The target is an integration host factor-like helix-two turn-helix domain-containing protein from Streptosporangiaceae.

Target sequence: MRDDGAVASAGVYGGRACDQPIYLRESSSMALPTMTPEQRANALVRSAEARRFRIELLAEVKSGKTSVAEVFGRSGEDIVKRTRVVQVLRAVPGYGPAKVAALMATSGVDERRRVGGLTEQQRDRLLTALAD

Starting minibinder: DIYEYLKRSLEELEEVERMESMDSVFRAMLRALREALRSYEENGDIEALEEVAEYDTFPIAVDEYLN

Co-folded model of the target and the binder:
């Protein structure tokens, strides 16, 4: 059963955890990856840490401790790269949903764009508009 | 609609994958998701989509990378 054929039971965790020729190791045209308990725990820790980091990052923008330009300059950091541009802009005092939407539209930035996906031109347009 | 949800999730996860490394378990999950979407598109195999959506690996990836 290869090229990821169907699993016989919908939604079943691969219940084949040993030397099992009939059932388990993999089935059908696909083999769904299973996380070890350690992998799962580590992923949950990373996700919680990312949330805390983002909350703090956005709070620093709100307080003025960190500028939007500084956030965009940190685009080498994974959690910064994943952060949606709309969230960063909405953290700026005085920037509500409508103002942020207009700013992004006039800068040619899609509403779902993440910081790591900004082109240099888009970044420059956003920062110029914010200085105004 | 589970198909639209999974298709959109794949697009976002692939965007993240282009920006950074993912653990191999999540990359394997992305392969399984691509195959499930293809099976549904070609054969109407809704069970393939449901299996991917119900495995802990998928919602954990969404939580880590998209939220």
């Amino acid at each position: 059963m290869r090229d990821d054929g169907a699993v016989a039971s919908a939604g079943v965790y691969g219940g084949r955890a040993c030397d099992q020729p009939i059932y388990l190791r993999e089935s059908s045209s696909m083999a769904l990856p299973t996380m070890t308990p350690e992998q799962r725990a580590n992923a949950l820790v990373r996700s919680a840490e990312a949330r805390r980091f983002r909350i703090e990052l956005l709070a620093e923008v709100k307080s003025g401790k960190t500028s939007v330009a500084e956030v965009f300059g940190r685009s080498g950091e994974d959690i910064v790269k994943r952060t949606r541009v709309v969230q960063v802009l909405r953290a700026v005092p005085g920037y509500g949903p409508a103002k942020v939407a207009a700013l992004m539209a006039t800068s040619g930035v899609d509403e779902r764009r993440r910081v790591g996906g900004l082109t240099e031109q888009q970044r420059d347009r956003l920062l110029t508009a914010l200085a105004d | 609609d589970i198909y639209e949800y999974l298709k959109r999730s794949l697009e976002e996860l692939e965007e993240v994958e282009r920006m950074e490394s993912m653990d191999s378990v999540f990359r394997a999950m992305l392969r399984a998701l691509r195959e499930a979407l293809r099976s549904y598109e070609e054969n109407g195999d809704i069970e393939a989509l449901e299996e991917v959506a119900e495995y802990d690996t998928f919602p954990i990836a969404v939580d880590e990378y998209l939220n």

All structures here are predictions, and the binding outcomes are computed from them rather than measured.

E20W is predicted to impair binding severely relative to the starting design. Glu20, in the loop after the binder's first helix, forms a salt bridge with target Arg82 but lies near the like-charged Asp78. With tryptophan, no reliable complex emerges, possibly because the ring is too bulky for this spot.

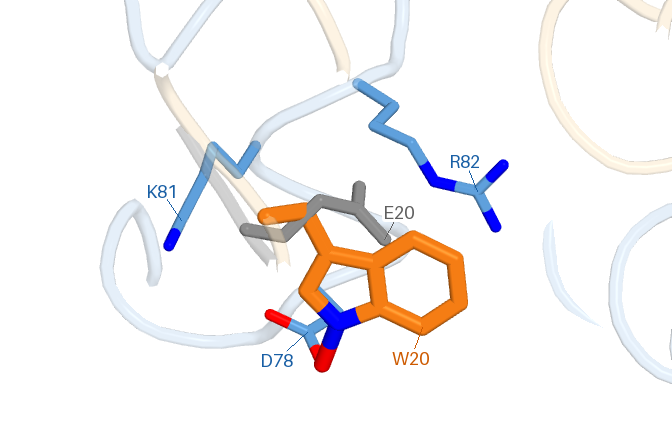
E20W beside target Asp78, Lys81 and Arg82, with the old side chain gray, the new one orange and target residues blue. In every panel, a dashed line is a polar contact in that particular model; the description keeps to bonds found in a majority of the models.

E35H leaves predicted binding essentially unchanged, so the starting design remains the incumbent. Glu35 in helix 2 has no consistent partner, whereas histidine rests against target Ser29 and Met30. Any gain may be offset by binder Glu20 losing its packing against target Arg82.

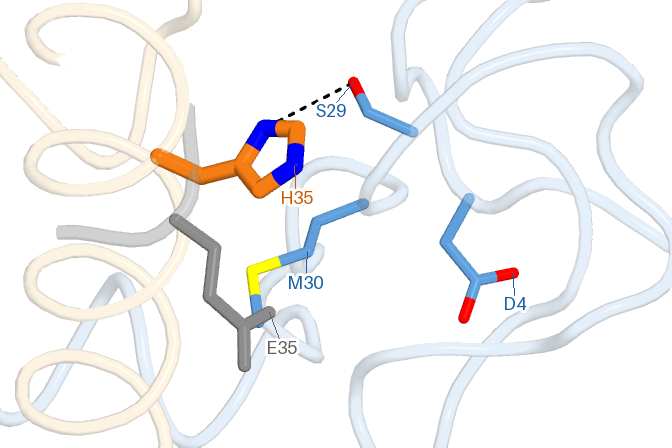
E35H with target Ser29 and Met30.

D63Y scores below the incumbent. Asp63 in helix 4 hydrogen-bonds to target Ser47 and pairs with Arg51. Tyrosine replaces that compact charge with a large neutral ring, which may explain why the binder can no longer be placed with confidence.

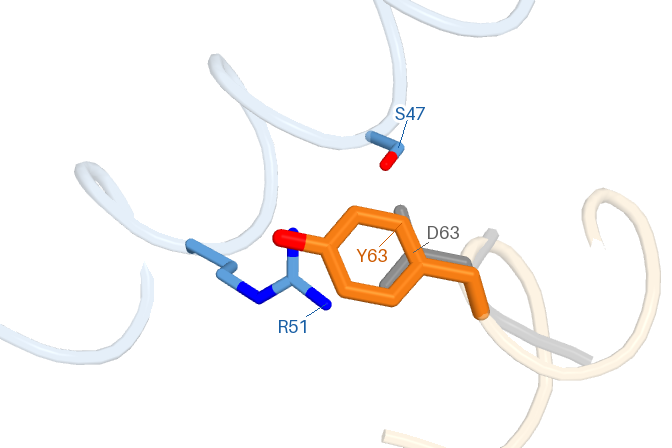
D63Y overlaid on the earlier pose, with target Ser47 and Arg51.

With E20M+E35R+D45Y+E51Q, predicted affinity is far lower, and no dependable binding mode appears. The binder gives up four acidic side chains against an arginine-rich site, though only Glu20 had a salt bridge. Glu35 and loop residue Asp45 had no stable contacts, and Glu51 in helix 3 only grazed target Leu32. No single mutation can be blamed.

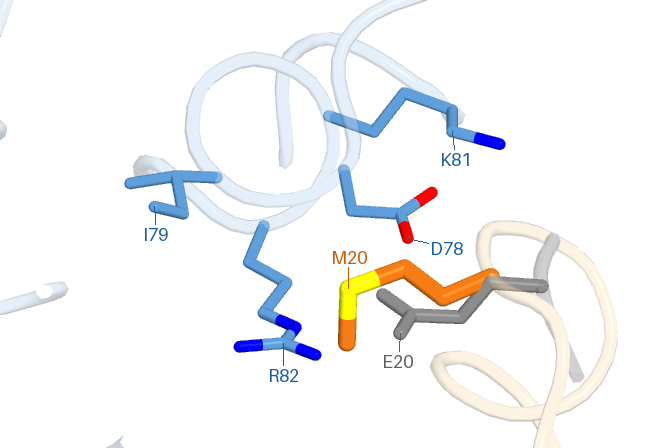
E20M overlaid on the earlier pose, with target Asp78, Lys81 and Arg82.

E20S is predicted to improve binding and becomes the incumbent. Serine sacrifices the salt bridge to target Arg82 but sits against Asp78 without charge repulsion. Binder Ser21 gains a hydrogen bond to that aspartate, and binder Val16 now packs against target Arg82 and Arg114, although binder Glu64 loses its backbone hydrogen bond with Arg82. A small, neutral side chain seems to let this loop settle better.

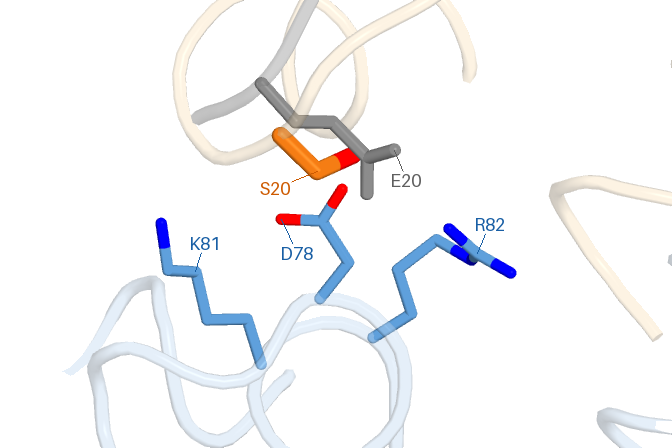
E20S with target Asp78, Lys81 and Arg82.

V16I reduces predicted binding. Either side chain at this helix 1 position lies against target Arg82 and Arg114, but with isoleucine the binder shifts and its Met19 loses contact with Arg114. The extra methyl group may crowd a spot that valine already fills.

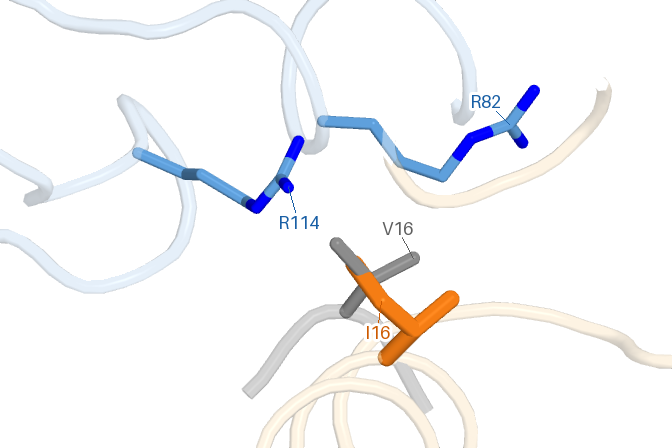
V16I with target Arg82 and Arg114.

Predicted affinity is lower for D63E. Glutamate keeps the salt bridge to target Arg51 but loses the hydrogen bonding to Ser47, and the bond from binder Ser21 to target Asp78 also disappears. Charge alone appears insufficient here, with aspartate's shorter reach better matched to both partners.

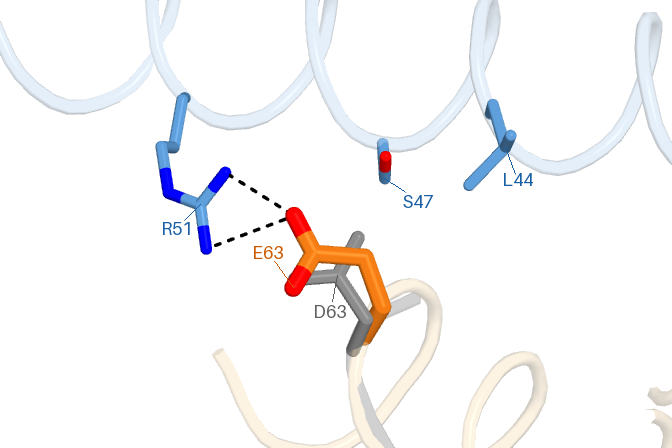
D63E with target Leu44, Ser47 and Arg51.

V25T is predicted to impair binding. Val25 in helix 2 lies against target Pro33 and Met35, and the similarly shaped threonine does too. Binder Thr57 loses its contact with Met35, while binder Arg8 gains one with target Arg112. The likely cost is putting a hydroxyl on a hydrophobic patch.

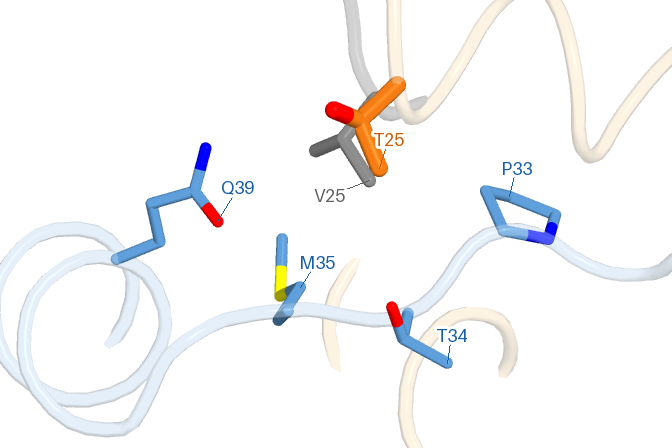
V25T with target Pro33 and Met35.

V16Q+D23Q+M29L+T57M scores far below the incumbent and gives no credible complex. All four binder positions were engaged: Val16 with target Arg82 and Arg114, loop residue Asp23 in a salt bridge with Arg46, Met29 of helix 2 with Pro33, and Thr57 of helix 4 with Met35 and the Pro33 backbone. Their separate contributions to the drop are unknown.

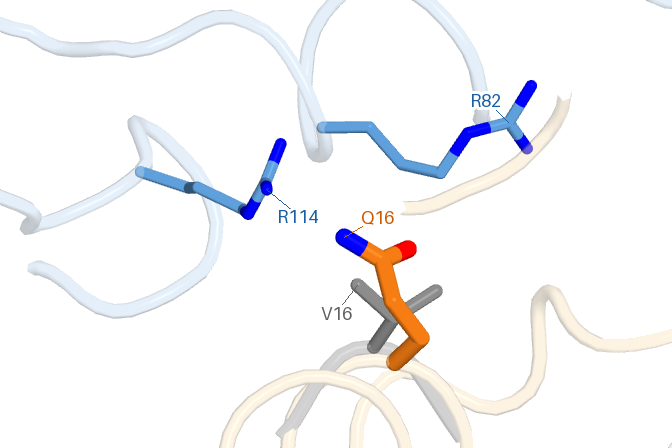
V16Q overlaid on the earlier pose, with target Arg82 and Arg114.

With D63T, predicted binding is reduced. Threonine retains the backbone hydrogen bond with target Ser47 but loses the side-chain one, along with the Arg51 salt bridge. New packing between binder Met19 and target Arg82 apparently cannot make up for the missing carboxylate.

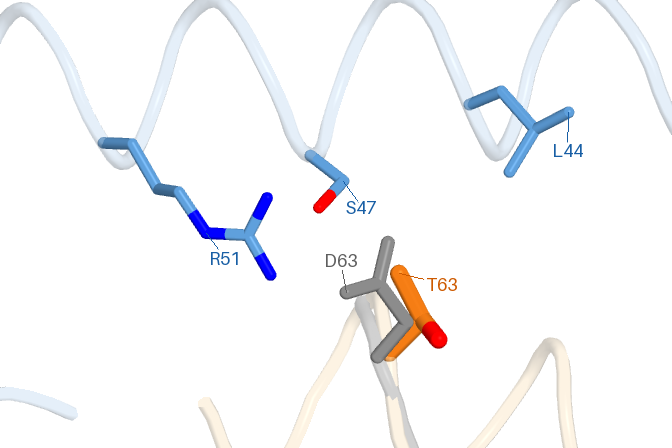
D63T with target Leu44, Ser47 and Arg51.

V25Q lowers predicted affinity sharply, leaving the binder's placement uncertain. Glutamine is longer and much more polar than the valine that covered target Pro33 and Met35. Together with the threonine result, this suggests that the patch needs a compact, nonpolar partner.

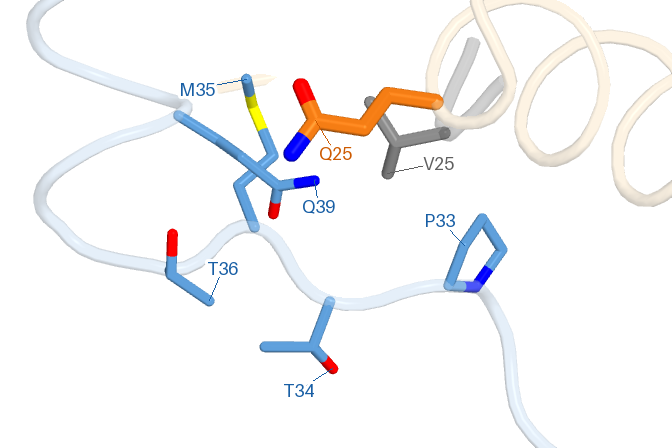
V25Q overlaid on the earlier pose, with target Pro33, Met35 and Gln39.

S20A scores below the incumbent. Alanine still touches target Asp78 and adds Arg82, while binder Arg8 packs against target Arg112 and binder Glu64 recovers its backbone bond with Arg82. These gains do not explain the decline. Serine's polarity may matter to the loop as well as its size.

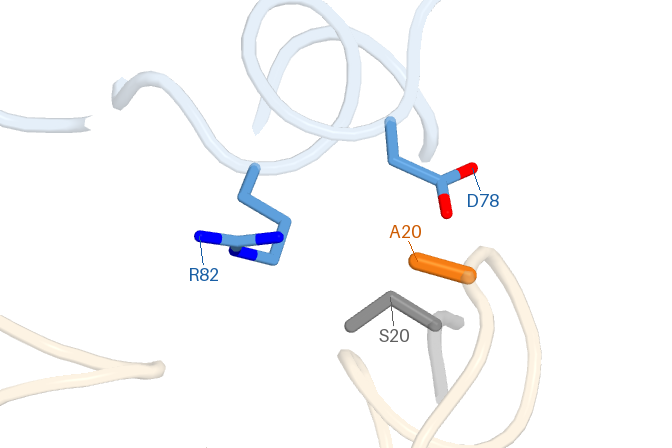
S20A with target Asp78 and Arg82.

A32M is predicted to weaken binding. Binder Ala32 in helix 2 hardly reaches target Leu32. Methionine packs against it, but binder Met29 loses contact with target Pro33, so the larger side chain may be displacing a more useful interaction.

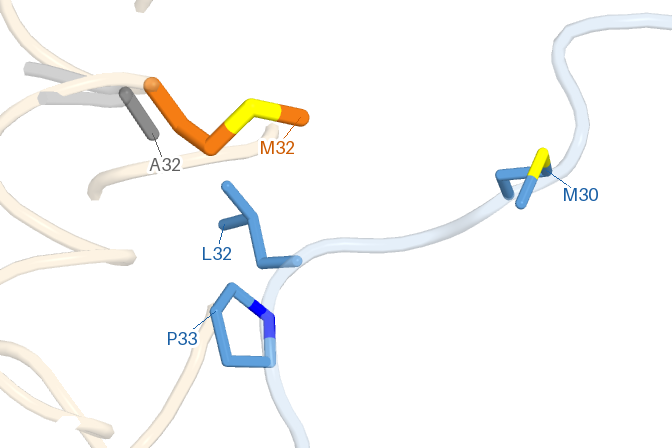
A32M with target Met30, Leu32 and Pro33.

Predicted affinity is higher with M19I, which joins E20S in the incumbent. At the end of helix 1, isoleucine preserves the backbone hydrogen bond with target Lys81 and the packing against Arg114 and Gly116. Packing against Lys81 goes, while binder Ser20 gains contact with target Arg82. The shorter, less flexible side chain may fit this surface more neatly.

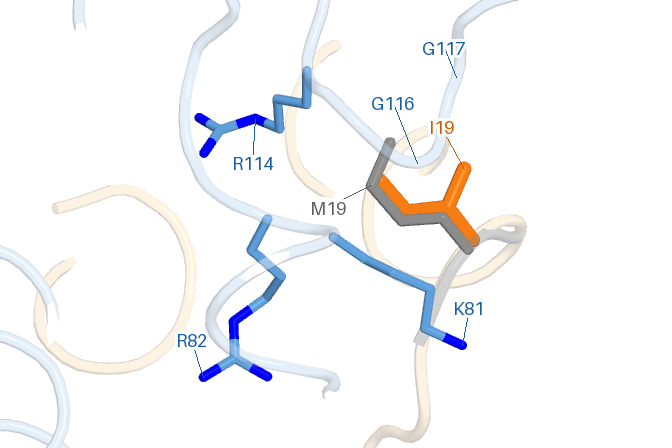
M19I with target Lys81, Arg82, Arg114 and Gly116.

E51R scores about level with the incumbent and is not kept. In the incumbent, Glu51 of helix 3 leans on target Leu32. Arginine only skims Met30 and Leu32 in a shifted pose, and tolerance of a charge reversal suggests that this position contributes little.

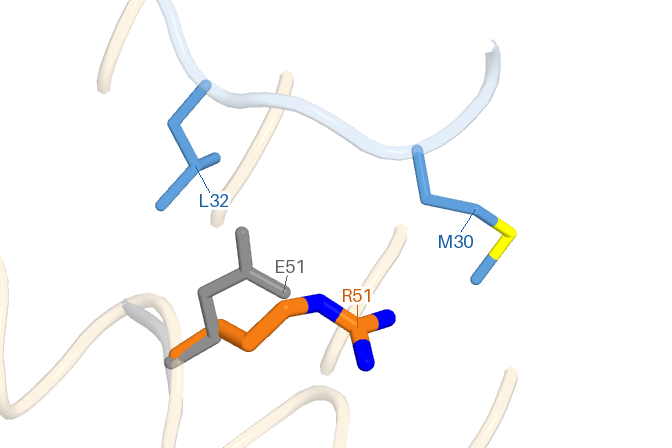
E51R with target Met30 and Leu32, the old binder overlaid on the new pose.

N43E makes no appreciable difference to predicted binding, and the incumbent stands. Neither asparagine nor glutamate at this helix 2 position holds a contact with the target, so the added charge has no steady partner.

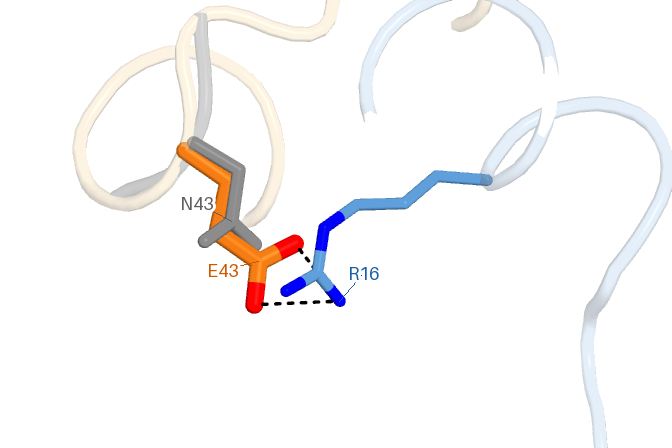
N43E with target Arg16, the old binder overlaid on the new pose.

D56N reduces predicted binding. Asp56 at the start of helix 4 forms a salt bridge with target Arg40, whereas asparagine merely brushes Arg40 and Met35. Since the two side chains are nearly the same size, the lost charge is the probable cause.

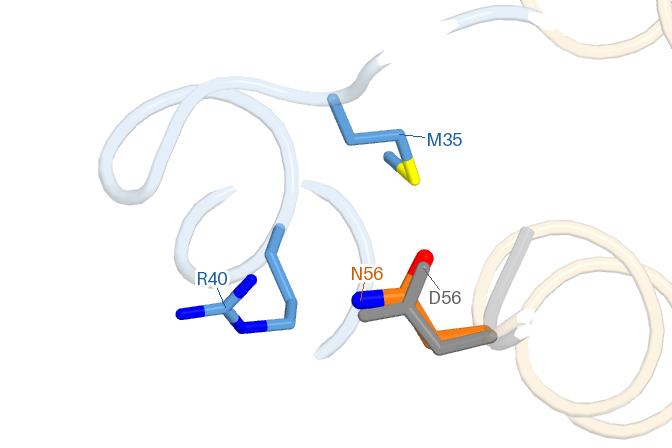
D56N with target Met35 and Arg40.

With E35Q, predicted binding is effectively unchanged, and Glu35 stays. A glancing contact with target Ser28 gives way to an equally faint one with Met30. As with histidine earlier, this binder position seems to matter little.

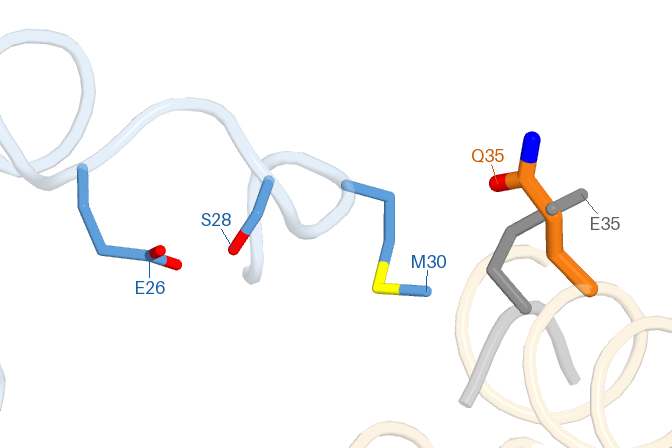
E35Q with target Glu26, Ser28 and Met30.

E50R+E51R+D56E+I60M scores above the incumbent and replaces it. In helix 4, Glu56 keeps the salt bridge to target Arg40 and adds packing against Met35. Binder Met60 spans target Met35, Arg40 and Leu44, where Ile60 reached only Arg40. In helix 3, position 50 still has no regular partner, and Arg51 makes only marginal contact with target Leu32.

Elsewhere, binder Tyr65 gains a backbone hydrogen bond with target Arg114, while binder Phe26 leaves target Met35 and binder Tyr55 loses its hydrogen bond to target Thr34. Broader packing by helix 4 is a plausible explanation, especially as E51R alone was neutral, but the gain can only be assigned to the set.

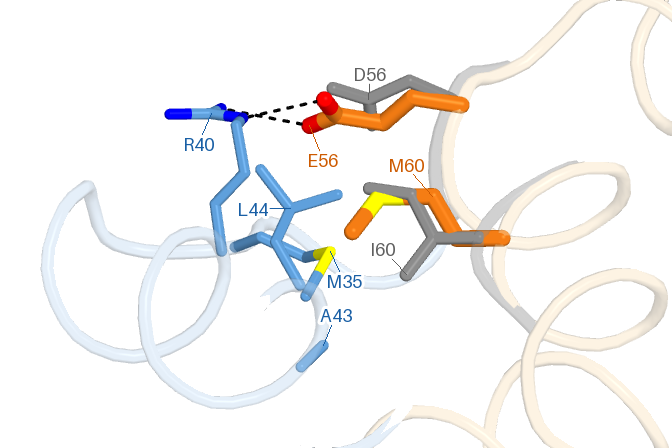
I60M and D56E with target Met35, Arg40, Ala43 and Leu44.

The best design overall is M19I+E20S+E50R+E51R+D56E+I60M, which has a confidently modelled interface and scores far above the starting binder.

Final sequence: DIYEYLKRSLEELEEVERISSMDSVFRAMLRALREALRSYEENGDIEALRRVAEYETFPMAVDEYLN

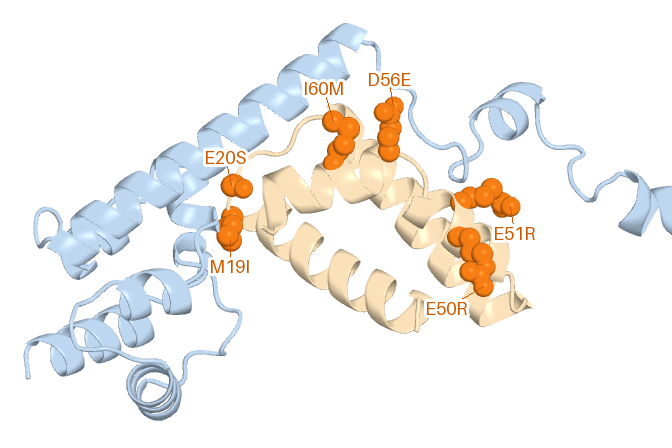
The whole final complex, with the target pale blue, the binder pale orange and side chains that differ from the start as orange spheres.

The predictions favor a binder that combines nonpolar packing with well-placed acids. The target's Leu32, Pro33 and Met35 are covered by binder residues including Val25, Met29, Tyr55, Thr57 and Met60, with position 25 best kept compact and hydrophobic. Around target Arg82, Arg114 and Gly116, the preferred binder residues are valine at 16 and isoleucine at 19, followed by a small, polar, uncharged serine at 20 beside target Asp78.

Among the binder's acids, the models favor aspartate at 63 for target Ser47 and Arg51, and a negative charge at 56 for Arg40. Binder Glu12, Glu15, Asp23 and Glu64 also pair with target arginines, though none was tested alone. Positions 35, 43 and 51 tolerate the single mutations tried. The changes to avoid, on these predictions, are polar side chains at 25, extra bulk at 16, 20 or 32, neutralizing 56, and replacing Asp63, even with glutamate.